# Mutations in a minibinder against a baseplate J/gp47 family protein

The target was a baseplate J/gp47 family protein from Enterobacteriaceae.

Target sequence: QQGRRILITAGPEDSYKYWTRTANQNIKDVNVYTPSPGIVEIRSLLENGDIPSDELLEQINSVLSATNIRPFTDKVLVKKPESIEYDIIIKYWINSSDKNRTTLIQSEVEKAIDEYKQWQRSVMGRDINPDEIIQRLKNAGAKRLEISSPVFNVVGETQVARERNINCQYAGLEDG

Starting binder sequence: SSSEAEEELEEEEQKLAYLEAVLRRVKRRRRQLRQAKKNGQRTRADDREEAALKNLEKAIKKAIREARAEIRRLKRELQ

The predicted pose of the binder on its target:
């Protein structure tokens, strides 16, 4: 299996990603987008899905300028990811058989929501998919969910979905 | 096979040559930035560039050491 080699010429996608990561150890995701021949746009996300500052964009540009040794001239543009906002609006029930564990399960549901939102915003191009929320909340101990938001939505490779309003409401015990 | 090792050696030598060229460019630019600082002509943006190039230089030196080690290994395999 071929892996971890540095491409010989500047400009290939993996080479841009490798060098971008050297600019700051907190860079966790890098996207290379070619909107037209000869133009390359570089976007990155930091730890916890944070958007790079203008100062970091300058540093990334310095690195990419230094590593771009060649007779040809891609125009390299360092940009921020585009944010797409979504809400989480959910009601959930706990099985009556778990009535003695409701406080624990509610705590696990809250943790699962926090983990989901971090997971969602950690990678560019990650679609908003309610099935992921369903799986996480069911694993946390919820019996049934009623999801008003989010709905499925495609997220482009230069975009990142970030949470806005979060309302996850315990609706009580339920038999069955 | 010796044919695969010869191909790998050529690739690694090309990678080393590229890394050495980048290192020379980084060192030259860093010298310019350090001289500008001594002359009182350095901006905050220049400071950020110097810091980024310092990190880049460190990564390049590591990659060069690894490439040189791999070239030595491949040359022994071809003996």
């Amino acid at each position: 299996q071929q892996g971890r080699r540095i491409l010989i010429t500047a400009g290939p996608e993996d080479s841009y990603k490798y060098w971008t990561r050297t600019a700051n150890q907190n860079i966790k995701d890098v996207n290379v987008y070619t909107p037209s021949p000869g133009i390359v746009e570089i976007r990155s996300l930091l730890e916890n899905g944070d958007i790079p500052s203008d100062e970091l964009l300058e540093q990334i540009n310095s690195v990419l300028s230094a590593t771009n040794i060649r007779p040809f001239t891609d125009k390299v543009l360092v940009k921020k990811p585009e944010s797409i906002e979504y809400d989480i609006i959910i009601k959930y029930w706990i099985n009556s058989s778990d009535k003695n564990r409701t406080t624990l399960i509610q705590s696990e549901v809250e943790k699962a929501i926090d983990e989901y939102k971090q997971w969602q915003r950690s990678v560019m191009g990650r679609d908003i998919n309610p099935d992921e929320i369903i799986q996480r909340l069911k694993n946390a101990g919820a019996k049934r969910l009623e999801i008003s938001s989010p709905v499925f939505n495609v997220v482009g490779e230069t975009q990142v979905a970030r949470e806005r309003n979060i309302n996850c409401q315990y609706a009580g015990l339920e038999d069955g | 096979s010796s044919s695969e090792a010869e191909e790998e050696l050529e690739e690694e030598e090309q990678k080393l040559a590229y890394l050495e060229a980048v290192l020379r460019r980084v060192k030259r630019r860093r010298r310019q930035l350090r001289q500008a600082k001594k002359n009182g002509q350095r901006t905050r943006a220049d400071d950020r560039e110097e810091a980024a190039l310092k990190n880049l230089e460190k990564a390049i030196k590591k990659a060069i050491r690894e490439a040189r080690a791999e070239i030595r290994r491949l040359k022994r395999e071809l003996q």

All structures and effects on binding are computed predictions, presumably reasonable but not measured.

## 1. R48I

The R48I mutant's predicted affinity for the target increased. On binder helix 2, R48 had formed a salt bridge with target E58 and a backbone hydrogen bond to target Q59. Isoleucine gave up both but packed against target E55, E58 and Q59, suggesting that a compact nonpolar group suited the aliphatic stems of these side chains. R48I was carried forward.

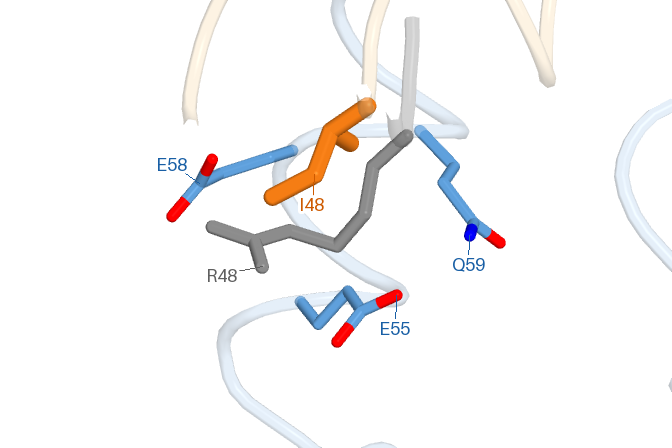
R48I, with the old side chain in gray, the new one in orange, and target E55, E58 and Q59 in blue. Here and below, any dashes link polar atoms that lie close in one sampled model; the discussion ignores those that don't recur across predictions.

## 2. E11R/L19S

Modelled binding after E11R/L19S moved downward relative to the best design so far. On binder helix 1, E11 had paired with target R5 and L19 had rested against target W19; neither replacement held a steady contact. Either the charge reversal or the lost hydrophobic packing could have been responsible. The pair was discarded.

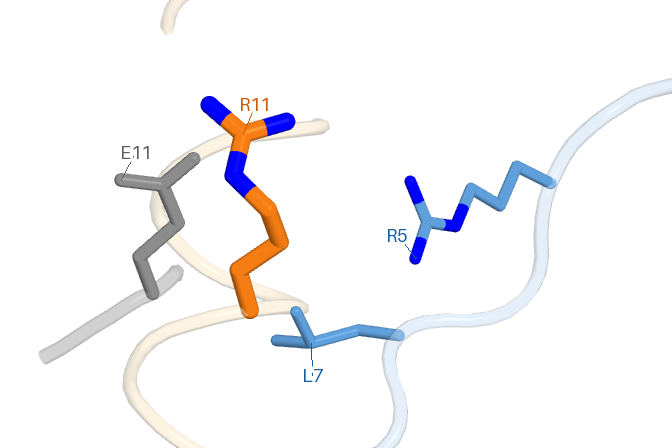
E11R with target R5 and L7.

## 3. V22I/A63L

When placed in the best design so far, V22I/A63L seemed favorable to predicted binding. On binder helix 1, V22 had touched target T67, whereas I22 also reached target W19 and I69. On helix 2, A63 had only grazed target Y18, and L63 packed against it. Either larger side chain might have improved the hydrophobic fit, and both were kept.

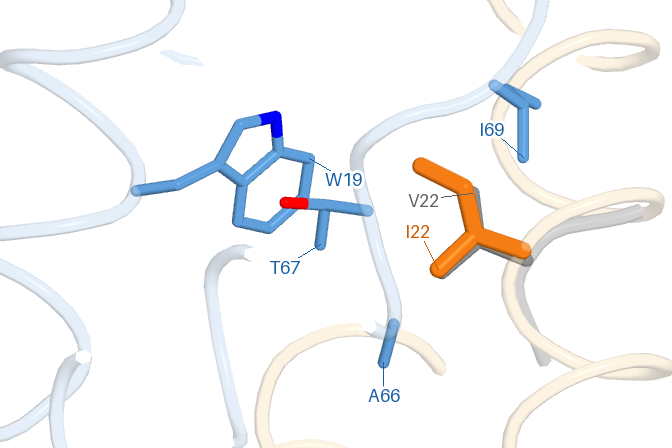
V22I with target W19, A66, T67 and I69.

## 4. I22V

The reversion I22V was evaluated for its effect on binding, and the prediction was neutral. Valine lost contact with target W19 but still met target T67 and I69. Because this mutant retained binder L63, the preceding gain appeared to come mainly from A63L. The binder kept I22.

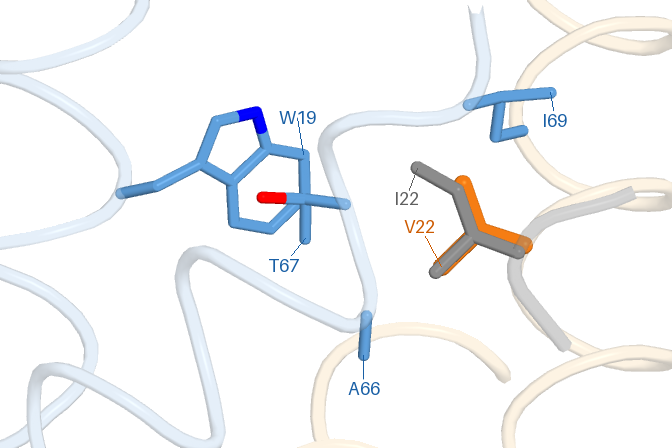
I22V with target W19, A66, T67 and I69.

## 5. I48R/L63Q

Built from the best design so far, I48R/L63Q was predicted to be a far weaker binder. Binder R48 regained its salt bridge with target E58, and Q63 added a hydrogen bond to target Y18, while binder R44 lost its salt bridge with target E55. The new polar contacts apparently could not replace nonpolar packing, although each mutation's share was unresolved. Neither was kept.

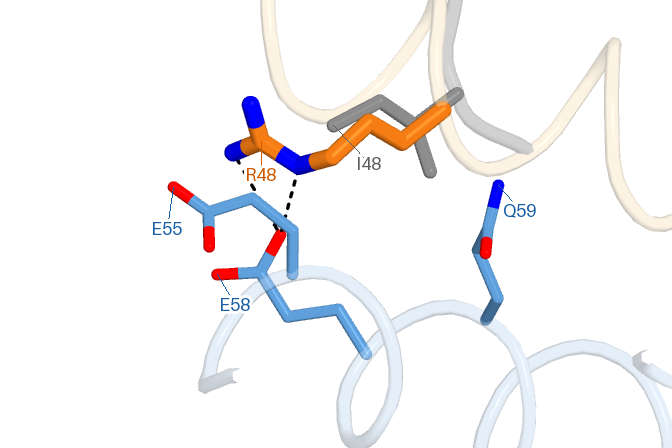
I48R with target E55, E58 and Q59.

## 6. I22F/E70Q

I22F/E70Q was expected to be strongly detrimental to binding. The mutant could not be placed reliably on the target, leaving its contacts unknown. Binder I22 had sat against target W19, T67 and I69, whereas E70 on helix 2 had no stable partner, so crowding by the phenylalanine ring was a plausible but unproven cause. Both mutations were dropped.

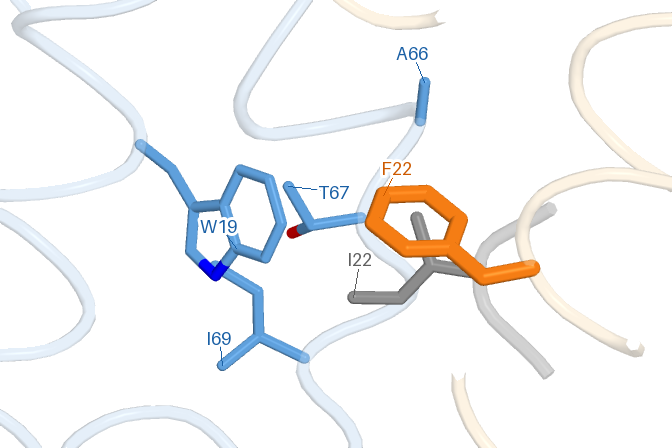
I22F with target W19, A66, T67 and I69.

## 7. R44E/L63M

The computed affinity of R44E/L63M decreased. On binder helix 2, R44E removed the salt bridge with target E55 and brought a negative charge toward an acidic patch. Binder M63 touched target W19 as well as target Y18, while binder L56 lost contact with target T67. The charge reversal offered the simpler explanation but was not tested alone. The pair was rejected.

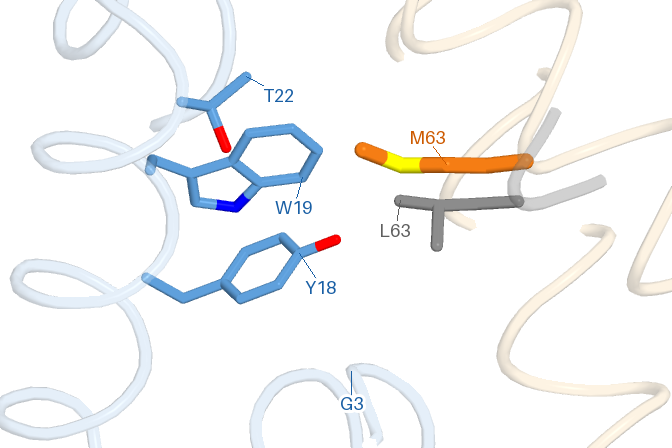
L63M with target G3, Y18, W19 and T22.

## 8. L19Q/E49N

After L19Q/E49N, predicted binding fell below that of the best design so far. Binder N49 touched target S62 as glutamate had, but Q19 lost leucine's packing on target W19. Binder Y18 also left target L7 and W19 for P71 and F72. As with L19S, a polar residue at position 19 may have weakened the hydrophobic cluster, though neither substitution was isolated. The mutant was set aside.

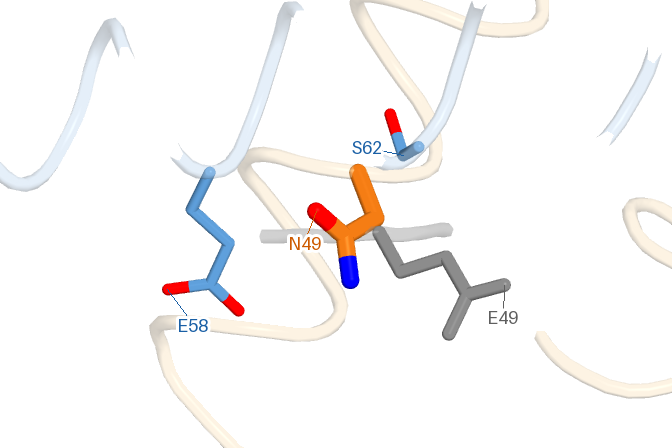
E49N with target E58 and S62.

## 9. A45R/E49Y

In the prediction, A45R/E49Y appeared highly unfavorable to binding. On binder helix 2, R45 only brushed target E58, like the alanine before it, and Y49 kept the contact with target S62. Elsewhere, binder Y18 lost target L7, while binder R25 and R29 gained contacts with target A66 and S65, respectively. These shifts did not explain so large a drop. Neither mutation was retained.

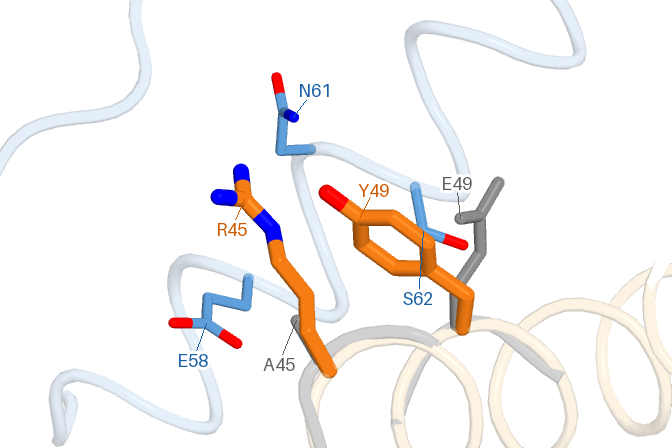
A45R/E49Y with target E58, N61 and S62.

## 10. K15E/E49R

When K15E/E49R was evaluated, its predicted effect on binding was favorable. On binder helix 1, K15 had lain close to the like-charged target R4. E15 instead packed along target R5, I6 and L7 and hydrogen-bonded to the backbone of the latter two, while binder E12 gained a salt bridge with target R4.

On helix 2, E49R exchanged contact with target S62 for a salt bridge with target E58. Each reversal complemented the local target charge, so either or both could have contributed. They were carried forward together.

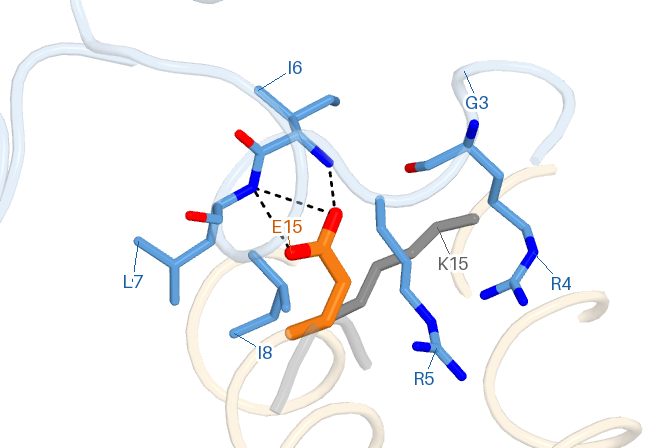
K15E with target residues G3 through I8.

## 11. S3A/E13Q

The S3A/E13Q mutant was predicted to bind neither more strongly nor more weakly than the best design so far. Both positions on binder helix 1 lacked a steady target contact before and after mutation, which probably explained the tolerance. The mutations were not adopted.

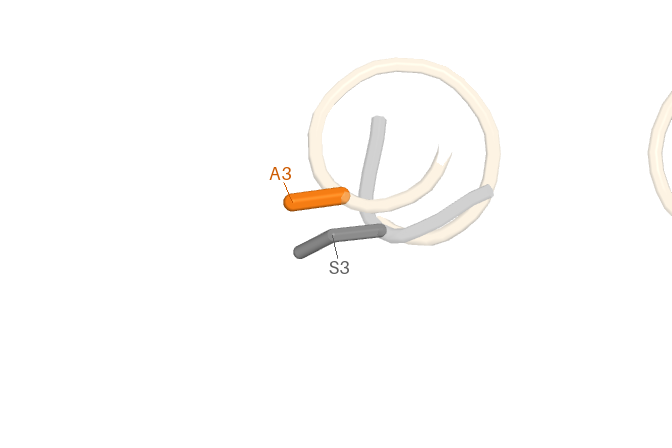
S3A, with no target residue close enough to be drawn.

## 12. Y18F/A52G

Y18F/A52G was expected to be neutral for binding. Without the hydroxyl, binder F18 lost the hydrogen bond to target W19, but it still packed against target W19 and F72 and traded I6 and L7 for I8 and I69. On helix 2, G52 only skimmed the surface around target Q59, where alanine had packed. New hydrogen bonds from binder R49 to target S62 and binder N55 to target A23 may have offset the losses. The binder kept Y18 and A52.

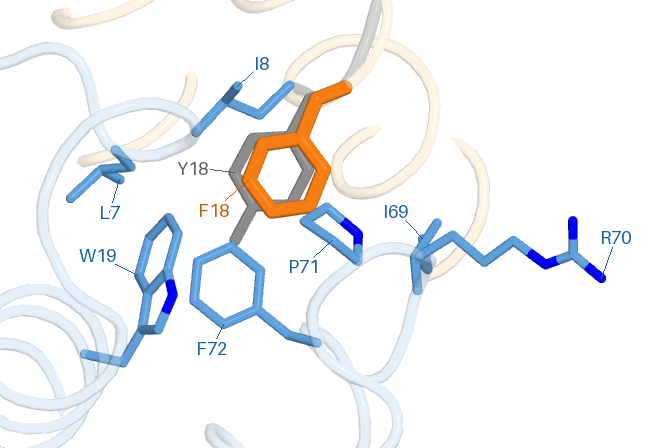
Y18F with target L7, I8, W19 and I69 through F72.

## 13. E15Q/Y18I

The modelled affinity of E15Q/Y18I decreased. Binder Q15 hydrogen-bonded to the backbone of target R4 instead of I6 and L7. Binder I18 touched only target I69, giving up tyrosine's contacts with target I6, L7, W19 and F72. Loss of the aromatic ring, the negative charge or both could have accounted for the decline, and the pair was discarded.

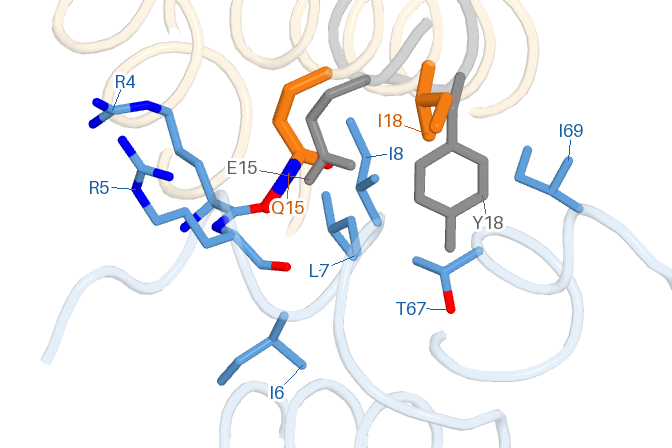
E15Q/Y18I with target R4 through I8, T67 and I69.

## 14. E11L

Computed binding after E11L moved neither up nor down. Binder E11 had formed a salt bridge with target R5 and touched target I8, whereas leucine lay against target T9. The salt bridge thus seemed dispensable in this design, although reversing the charge, as in E11R/L19S, might still be costly. E11L was not adopted.

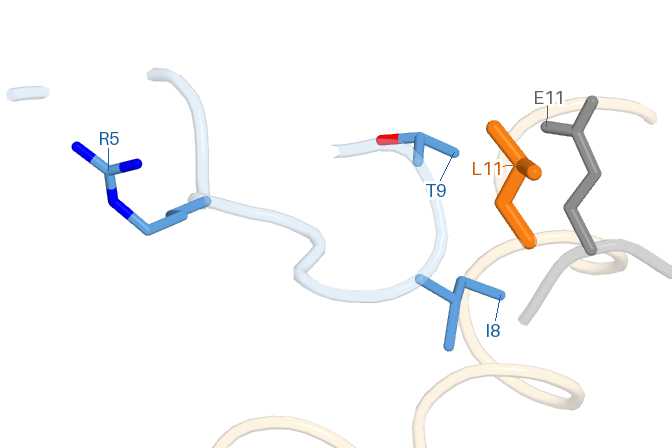
E11L with target R5, I8 and T9.

## 15. V26I

V26I seemed inconsequential for predicted binding. At this position on binder helix 1, both valine and isoleucine made only glancing contact with target A66, so the extra carbon apparently added little packing. Valine was retained.

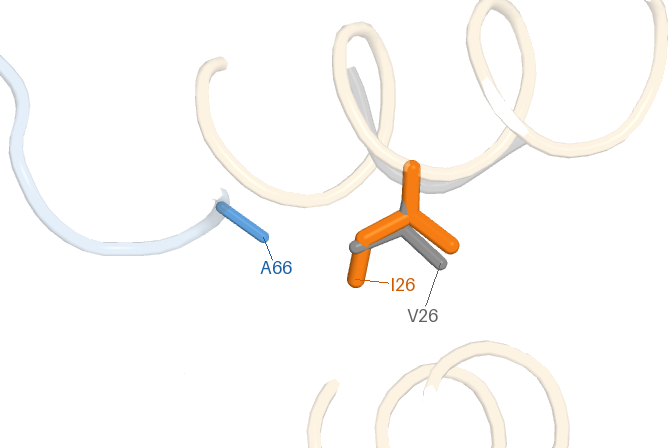
V26I with target A66.

## 16. A45K

A45K was evaluated, and its computed effect on binding was neutral. Binder K45, like alanine, scarcely reached target E58 and formed no salt bridge. Tolerance of a positive charge here hinted that tyrosine had caused the drop with A45R/E49Y, although both the side chain and the surrounding design differed. Alanine was retained.

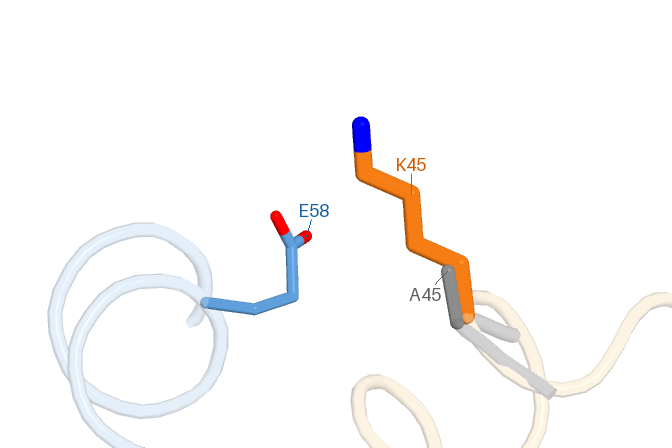
A45K with target E58.

## Final design and target preferences

The best design overall was mutant 10, which carried K15E/V22I/R48I/E49R/A63L. It was predicted to bind far better than the starting design, with a confidently modelled interface.

Final binder sequence: SSSEAEEELEEEEQELAYLEAILRRVKRRRRQLRQAKKNGQRTRADDIREAALKNLEKAIKKLIREARAEIRRLKRELQ

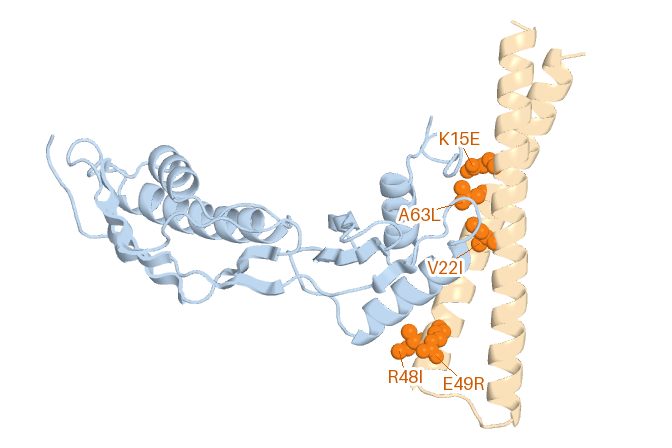
The final complex, with the target in pale blue, the binder in pale orange, and side chains that differ from the start as orange spheres.

The predictions favored a hydrophobic center around target W19, formed by binder Y18, L19, I22, L56 and I60, the last two never varied. The better designs had an aromatic ring at binder position 18, leucine at 19, and valine or isoleucine at 22. The clearest individual gains came from nonpolar residues on binder helix 2: I48 against target E55, E58 and Q59, and L63, which first met target Y18 but lay against target R4 in the final complex.

Around this center, the predictions favored complementary charge. Acidic binder E12 and E15 faced the target's basic R4–L7 loop, while basic binder R44 and R49 paired with target E55 and E58. Binder R25 and R29, also never varied, added hydrogen bonds around target S65 and N68.

The changes to avoid, each inferred from double mutants, were polar residues at binder positions 19 and 63, aromatic bulk at 22 or 49, an acid at 44, and removal of the charge at 15 together with the ring at 18. Substitutions at peripheral positions 3, 13 and 26 brought no predicted benefit.